Design review of a minibinder against an Acetobacteraceae glycosyl hydrolase family protein

The starting design was a 74-residue minibinder that sat against a glycosyl hydrolase family protein from Acetobacteraceae, pairing its fourth strand with a strand of the target. All structures and binding outcomes here were computed, and none was measured.

Target sequence: MSSYFSESFNNGVGALNHTWGNGIDTSVRGQVTVSGNSGIMENPWGSAAGHGYGTYSITLSMSGHAPGPAALLWPGNDKWPGPEYDLAEFIGGRPYGTMHFKGSDGNDVYGSIYYNGVDESKVHTYTLDWQPGRLTFSVDGKVYGGFSDNVGRDFDHGGINEVFSIMNRGGGTSITVYDLSYSPSGGGGGAVQAEVTTTGSSTANIDVLSADAVAQANADHGASQYEGLPGWMWPAEARWWDNG

Starting design: MTNEELEKEIEEKGIFPPVVEAVKANEPVEMYVLEDDDGEKYYLRVSDKDDKFVTIKVYNEDGDLLLIFVLQLD

This is the structural model for those sequences.
């Protein structure tokens, strides 16, 4: 039975009082700005620290139009690689969300969801819905994607809870946060099925590697498009050598 | 190369738009093979799709999962 949590920064950093660096600006009531190599975080004292399944929202803007700003959930046990869920970071000209997890070889593996068309210099609410076996990433109520594989369990289900963190890395960027909140999973809480409007606009580059094989793959049941690849790369249904 | 460098290279090579267009057109999607300057190979495949999203997974030659991308279809 998790509790609702919120922080609006009306009294300094509030509950995010695990701090580092010199770029933490709380001089304006109702917001915090983090710049330079600095951050604030709820205390990651163990696997039970922070919050479990539910909906996480952070209302923020970014400055500097470059990598540096980050608004995220950090594993409560403070161990990495581990389950880190980033609601908003910046790379390649737009904000994005990320799921990090520890791979079978012990290294960090991550998945990315690009928030194409979002102007990070404006205030937006970035939302993560964490349910058993599923993450859903949204900006201003629009779903941009999610993961249904490799999702961590919360502490009550044998995994690790998550703590809020706001940080910045670099001298030319900053992140300003106005509000953050957590709502625990309700009785009817499933995947967010928000109606979304997208402008699937893209600036495609020429990719010589893909053009020749697409036409050939359309003719086959998938086998020829995998020729020259290691067997583990073939989908199970295409593995002609493994009938059983 | 690092996963961060690989992510940047994949985006810059413009692989995603042709994948998105093929999925929107309900066409089979090719698996991509990438090679870096040191001769290391990376394998991209579509692992899942629905009417809103397509998921791409990237592996090394040993079969280790390195990166996941979830791309909007519309």
């Amino acid at each position: 039975m998790s509790s609702y949590f919120s922080e609006s920064f009306n009294n300094g950093v509030g509950a995010l009082n695990h701090t580092w660096g010199n770029g933490i600006d709380t001089s304006v009531r109702g917001q915090v700005t983090v710049s330079g190599n600095s951050g604030i975080m709820e205390n990651p004292w163990g696997s039970a620290a922070g919050h479990g399944y539910g909906t996480y929202s952070i209302t923020l803007s970014m400055s500097g139009h470059a990598p540096g700003p980050a608004a995220l959930l950090w594993p409560g046990n403070d161990k990495w690689p581990g389950p880190e869920y980033d609601l908003a970071e910046f790379i390649g000209g737009r904000p994005y969300g990320t799921m990090h997890f520890k791979g079978s070889d012990g290294n960090d593996v991550y998945g990315s969801i690009y928030y194409n068309g979002v102007d990070e210099s404006k205030v937006h609410t970035y939302t993560l819905d964490w349910q058993p076996g599923r993450l859903t990433f949204s900006v201003d109520g629009k779903v941009y994607g999610g993961f249904s594989d490799n999702v961590g369990r919360d502490f009550d289900h044998g995994g690790i809870n998550e703590v809020f963190s706001i940080m910045n890395r670099g001298g030319g960027t900053s992140i300003t946060v106005y509000d953050l909140s957590y709502s625990p999973s309700g009785g009817g809480g499933g995947a967010v099925q928000a109606e979304v409007t997208t402008t699937g606009s893209s600036t495609a580059n020429i990719d010589v590697l893909s053009a020749d094989a697409v036409a050939q793959a359309n003719a086959d049941h998938g086998a020829s498009q995998y020729e020259g690849l290691p067997g583990w790369m073939w989908p199970a249904e295409a593995r002609w050598w493994d009938n059983g | 190369m690092t996963n961060e460098e690989l992510e940047k290279e994949i985006e810059e090579k413009g692989i995603f738009p042709p994948v998105v267009e093929a999925v929107k057109a309900n066409e089979p999607v090719e698996m991509y093979v990438l090679e870096d300057d040191d001769g290391e190979k990376y394998y991209l495949r579509v692992s899942d799709k629905d009417d809103k999203f397509v998921t791409i997974k990237v592996y090394n030659e040993d079969g280790d999962l390195l990166l996941i991308f979830v791309l909007q279809l519309d």

Binder I68 and V70 made backbone hydrogen bonds to the target strand carrying Y110 and S112, while their side chains lay against target F101, G111, I113, G145 and F147. The binder's helices reached target R94, D108 and the stretch from Y110 to Y114. Its second and third strands met target V143 to G145, D149, W232 and M233.

The first trial combined N3L and M31P. Binder N3, in the first helix, had hydrogen bonded to the backbone of target D108, and M31, in a binder loop, had grazed target Y226 and M233. The variant looked like a better binder in the prediction and became the parent, the design on which further changes were made. The pose shifted, with L3 resting on target Y110 and making a backbone hydrogen bond to it, and P31 settling against target L229 and M233. Added nonpolar contact may have helped at either site.

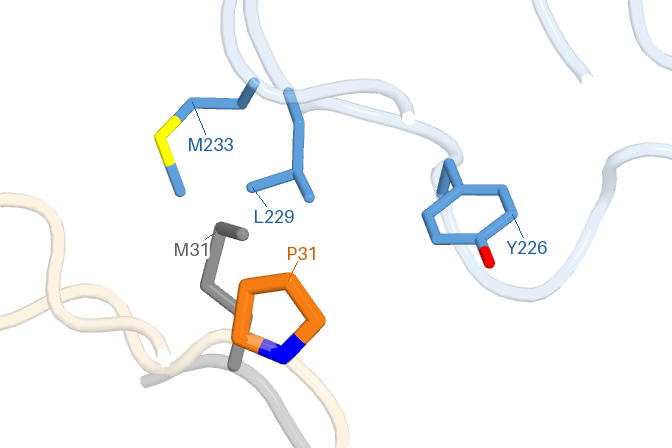
M31P is shown near target Y226, L229 and M233, with the old side chain gray, the new one orange and target residues blue. Throughout, dashed lines are the polar contacts of just the one model drawn; the text follows the consensus of the predictions, so the two can differ.

G63W replaced a binder loop glycine that had lightly touched target W232. It was expected to weaken binding greatly, and the variant could not be placed reliably on the target. The loop may need glycine's backbone freedom or lack room for a large ring.

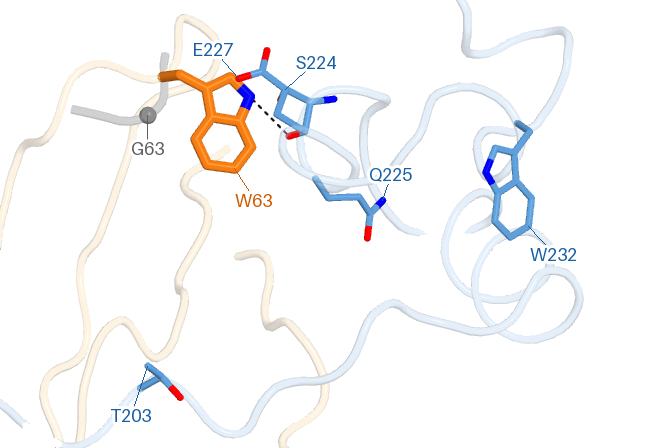
G63W is shown with target Q225, E227 and W232.

P17E and R45V came together. Binder P17, in the second helix, had no lasting target contact, while R45, in the second strand, lay against target M233. With both included, the binder was predicted to outbind the parent, and they were carried forward. E17 likewise found no lasting partner, V45 only brushed M233, and binder F16 regained a contact with target Y114 seen in the starting design. Removing a helical proline or placing valine in a strand could have steadied the fold, but neither was tried alone.

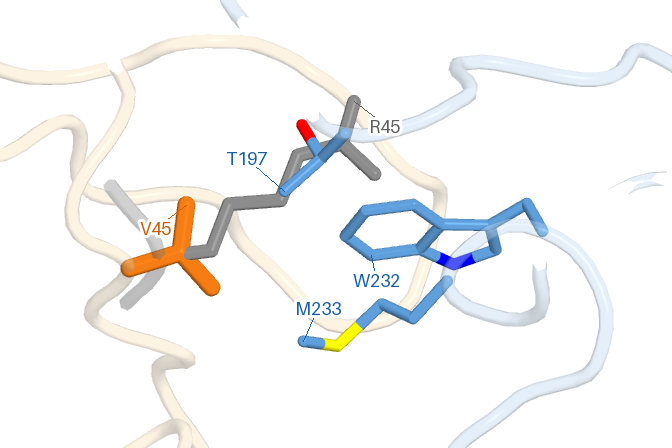
R45V appears beside target T197, W232 and M233.

I68A shortened a fourth-strand residue that had contacted target F101, G111 and F147 and paired with the backbone of Y110 and S112. The modelled variant looked like a far worse binder than the parent. No dependable pose emerged, suggesting that the strand pairing needed the support of isoleucine's nonpolar bulk.

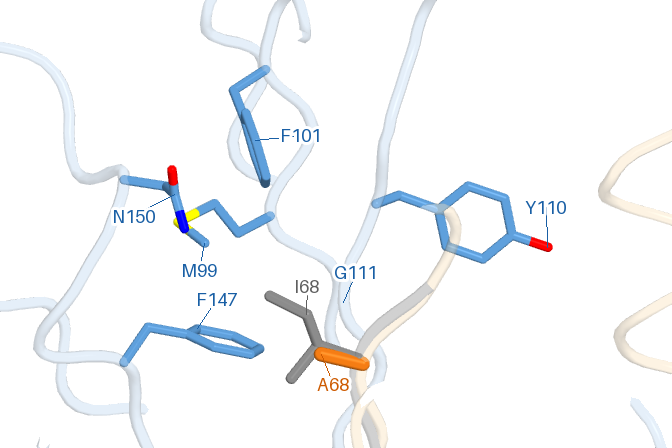
I68A is laid onto the parent's pose, near target F101, Y110, G111 and F147.

Q72I changed a residue farther along that binder strand, where glutamine had rested on target Y144. It was expected to weaken binding sharply. Isoleucine only skimmed target K142, V143 and Y144, perhaps because a shorter, branched side chain could not lie along the tyrosine as glutamine had.

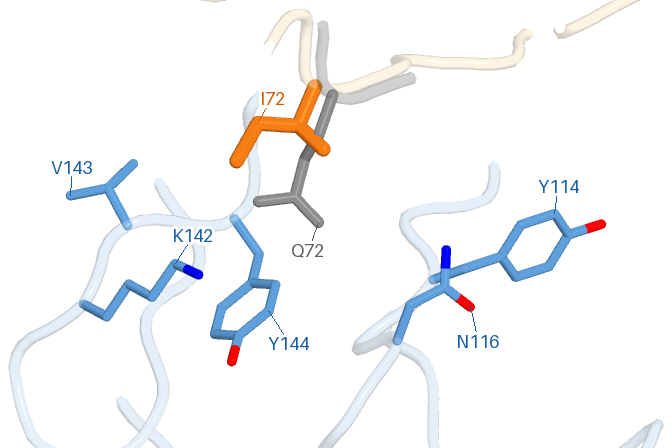
Q72I is drawn with target K142, V143 and Y144.

The next trial joined G63E, at the loop glycine near target W232, with I68V, at the isoleucine against target F101, G111 and F147. With this pair, the binder was predicted to fall far short of the parent. Its placement on the target was uncertain. Losing glycine and trimming isoleucine each echoed an earlier setback, so either could have been responsible.

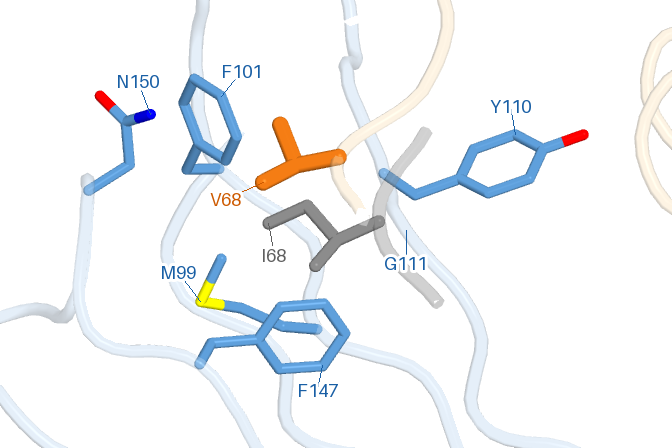
I68V is shown among target M99, F101, G111 and F147.

D64Y replaced a binder loop aspartate that had sat close to another negative charge, target D105. The variant looked like a better binder in the model and became the parent. Y64 lay against D105, and binder Y43 gained contact with target W232. The likely benefit was relief of charge repulsion, possibly helped by the ring's added surface.

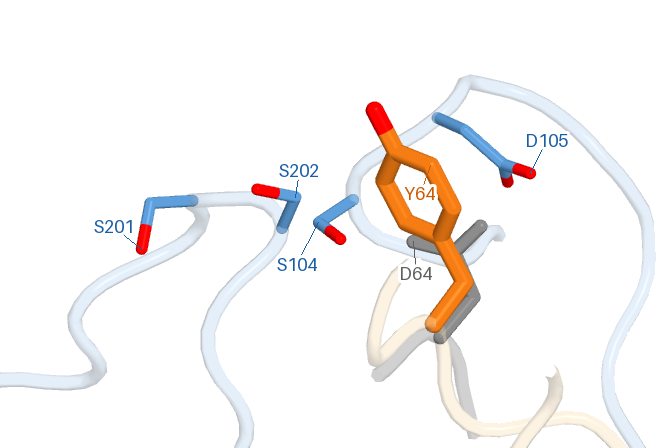
D64Y appears with target S104 and D105.

L3M altered the first-helix leucine resting on target Y110. It was expected to weaken binding substantially. Methionine still touched Y110, but the backbone hydrogen bond between binder L66 and that residue disappeared. The less flexible leucine may have helped hold this end of the paired strands together.

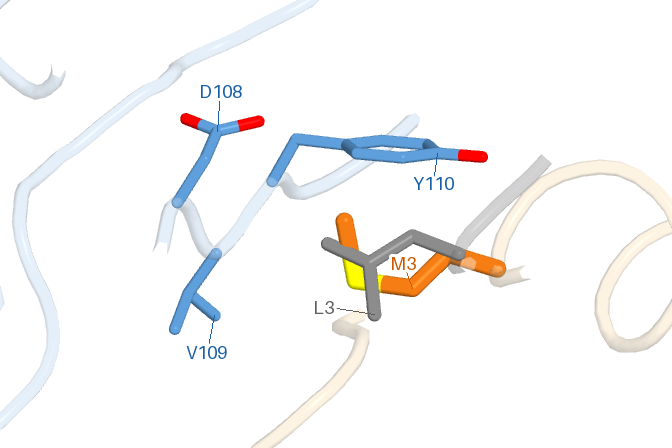
L3M is shown beside target D108, V109 and Y110.

F53W enlarged a ring on the binder's third strand that had covered target V143, Y144 and G145. With it, the binder was predicted to underperform the parent. Tryptophan kept those contacts and added a hydrogen bond to the Y144 backbone, but binder Y43 lost target W232. Accommodating the larger ring may have cost more elsewhere than the new bond returned.

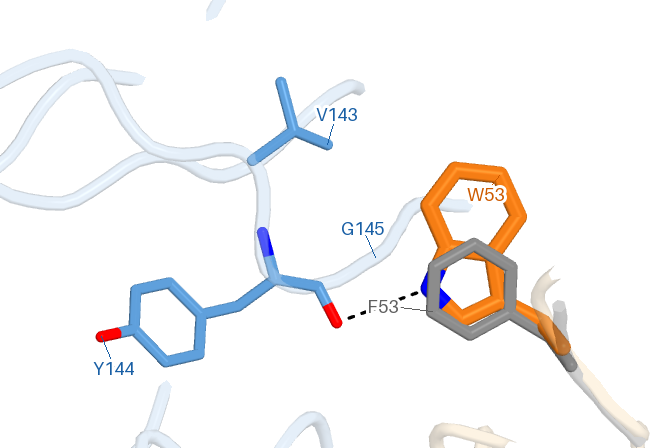
F53W is drawn with target V143, Y144 and G145.

Y59L and Q72L were tried together, replacing a third-strand tyrosine against target W232 and the glutamine against target Y144. The computed variant looked like a much worse binder than the parent. The binder moved, bringing L59 onto target L229 and V45 onto target M233, while L72 made only glancing contact with target K142 to Y144. Binder P31 lost target L229, and binder Y43 lost target P230 and W232. These losses probably outweighed the gains, though they could not be assigned to either change.

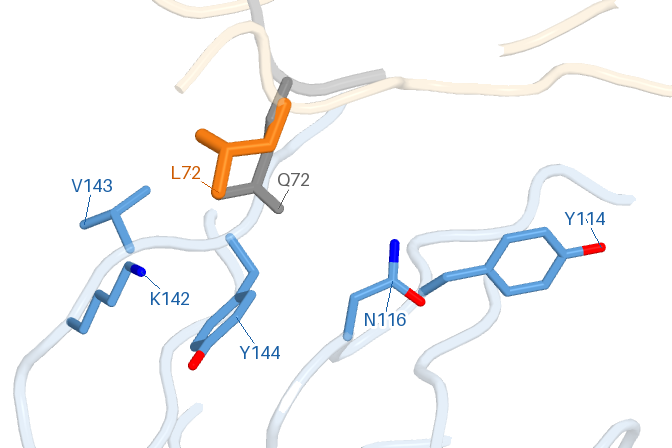
Q72L appears near target K142, V143 and Y144.

Y59W put a larger aromatic residue in place of that same tyrosine against target W232. It was expected to leave binding about as it was, and the parent was retained. Tryptophan also rested on W232, which suggested that either ring could supply the contact.

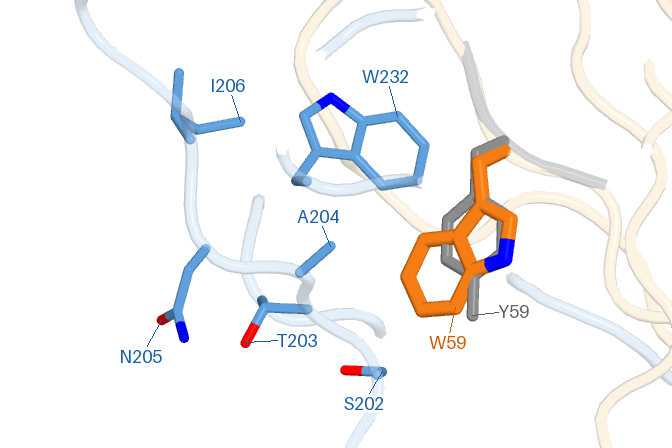
Y59W is shown with target N205, I206 and W232.

E11V replaced the first-helix glutamate that had formed a salt bridge with target R94. With valine there, the binder was predicted to bind less well than the parent. V11 scarcely reached target Y114, and binder Y43 lost target W232. The charge pair had apparently been given up for little nonpolar contact.

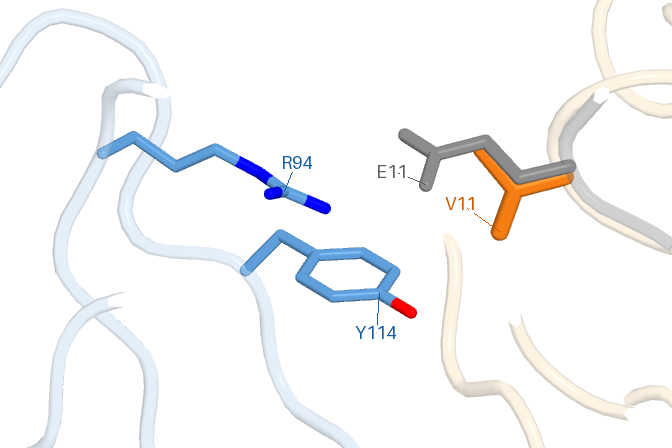
E11V is drawn alongside target R94 and Y114.

L67I exchanged a fourth-strand leucine, which had leaned on target Y110, for its isomer. In the prediction, the variant looked like a far worse binder than the parent. Isoleucine still met Y110, so the contacts did not explain the result.

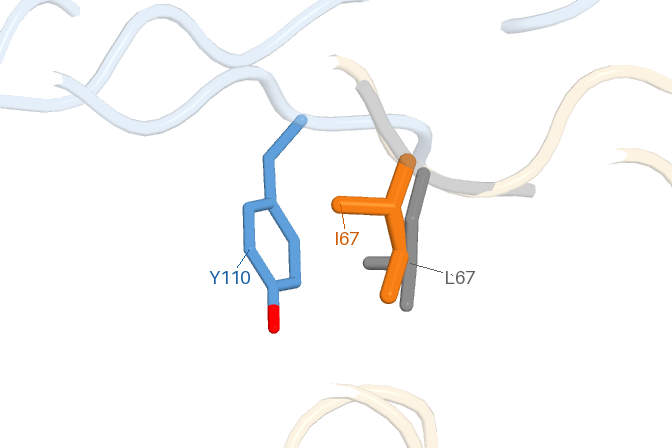
L67I appears beside target Y110.

E7T was combined with V70M. Binder E7, in the first helix, had lain against target Y110 and hydrogen bonded to Y110, S112 and Y114, while binder V70 had paired with S112 and touched target I113 and F147. The changes were expected to weaken binding greatly. T7 kept only the bond to Y110, although binder E11 picked one up to Y114. M70 retained the backbone pairing and I113 but exchanged F147 for target G145. Both the reduced polar network and the altered packing were plausible causes.

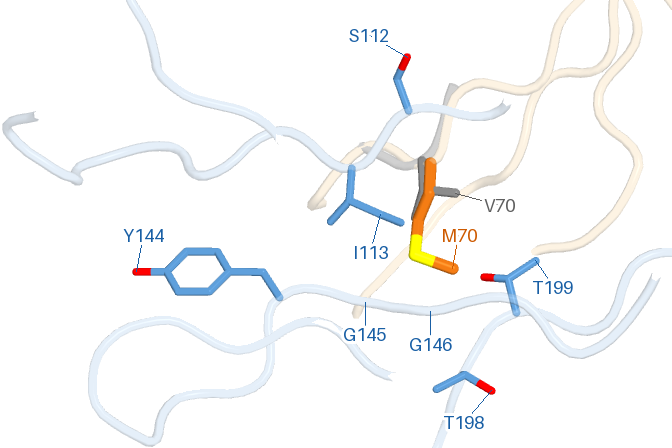
V70M is shown with target S112, I113, Y144 and G145.

V70L changed only the valine against target I113 and F147. With leucine included, the binder was predicted to trail the parent by a wide margin. Like methionine, it kept target S112 and I113 but met G145 in place of F147, and binder L3 gained contact with target D108. Valine's compact, strand-favoring shape seemed to fit beside F147 in a way the longer side chains did not.

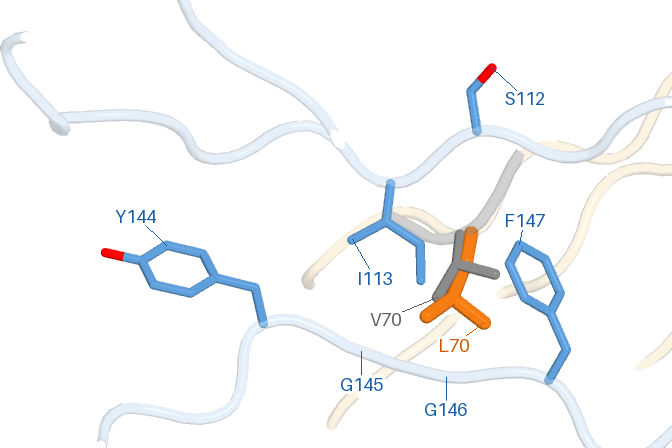
V70L is drawn among target S112, I113, G145 and F147.

The best design overall carried N3L, P17E, M31P, R45V and D64Y. It was predicted to bind far better than the starting design, and its interface was modelled with confidence.

Final design: MTLEELEKEIEEKGIFEPVVEAVKANEPVEPYVLEDDDGEKYYLVVSDKDDKFVTIKVYNEDGYLLLIFVLQLD

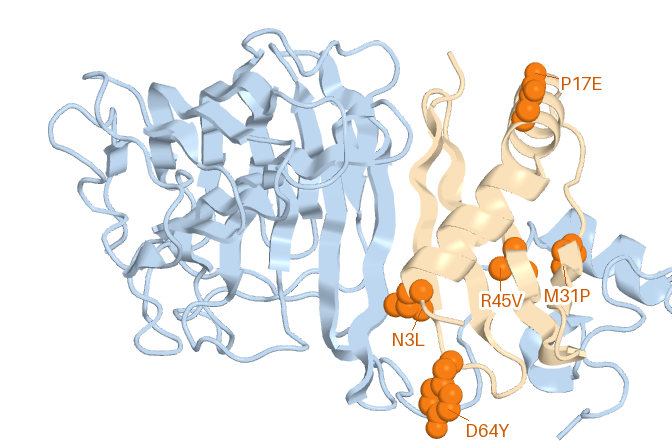
The final complex is shown with the target pale blue, the binder pale orange and side chains that differ from the start as orange spheres.

The predictions favored a binder whose L66, I68 and V70 paired with the target backbone at Y110 and S112, with isoleucine at 68 against target F101 and F147 and valine at 70 against target I113 and F147. Around this core, they favored leucines at binder positions 3 and 67 against target Y110, phenylalanine at 53 and glutamine at 72 against target Y144, and glutamate at 11 opposite target R94. The best design also kept binder E7's hydrogen bonds and covered the target patch from L229 to M233 with binder P31 and Y43, though none of these three was tested alone. Either tyrosine or tryptophan suited binder position 59 beside target W232, and a neutral tyrosine suited 64 beside target D105. The predictions argued against a negative charge facing D105, a bulky replacement for binder G63, a smaller side chain at 68, a longer one at 70, and branched aliphatic residues at 72.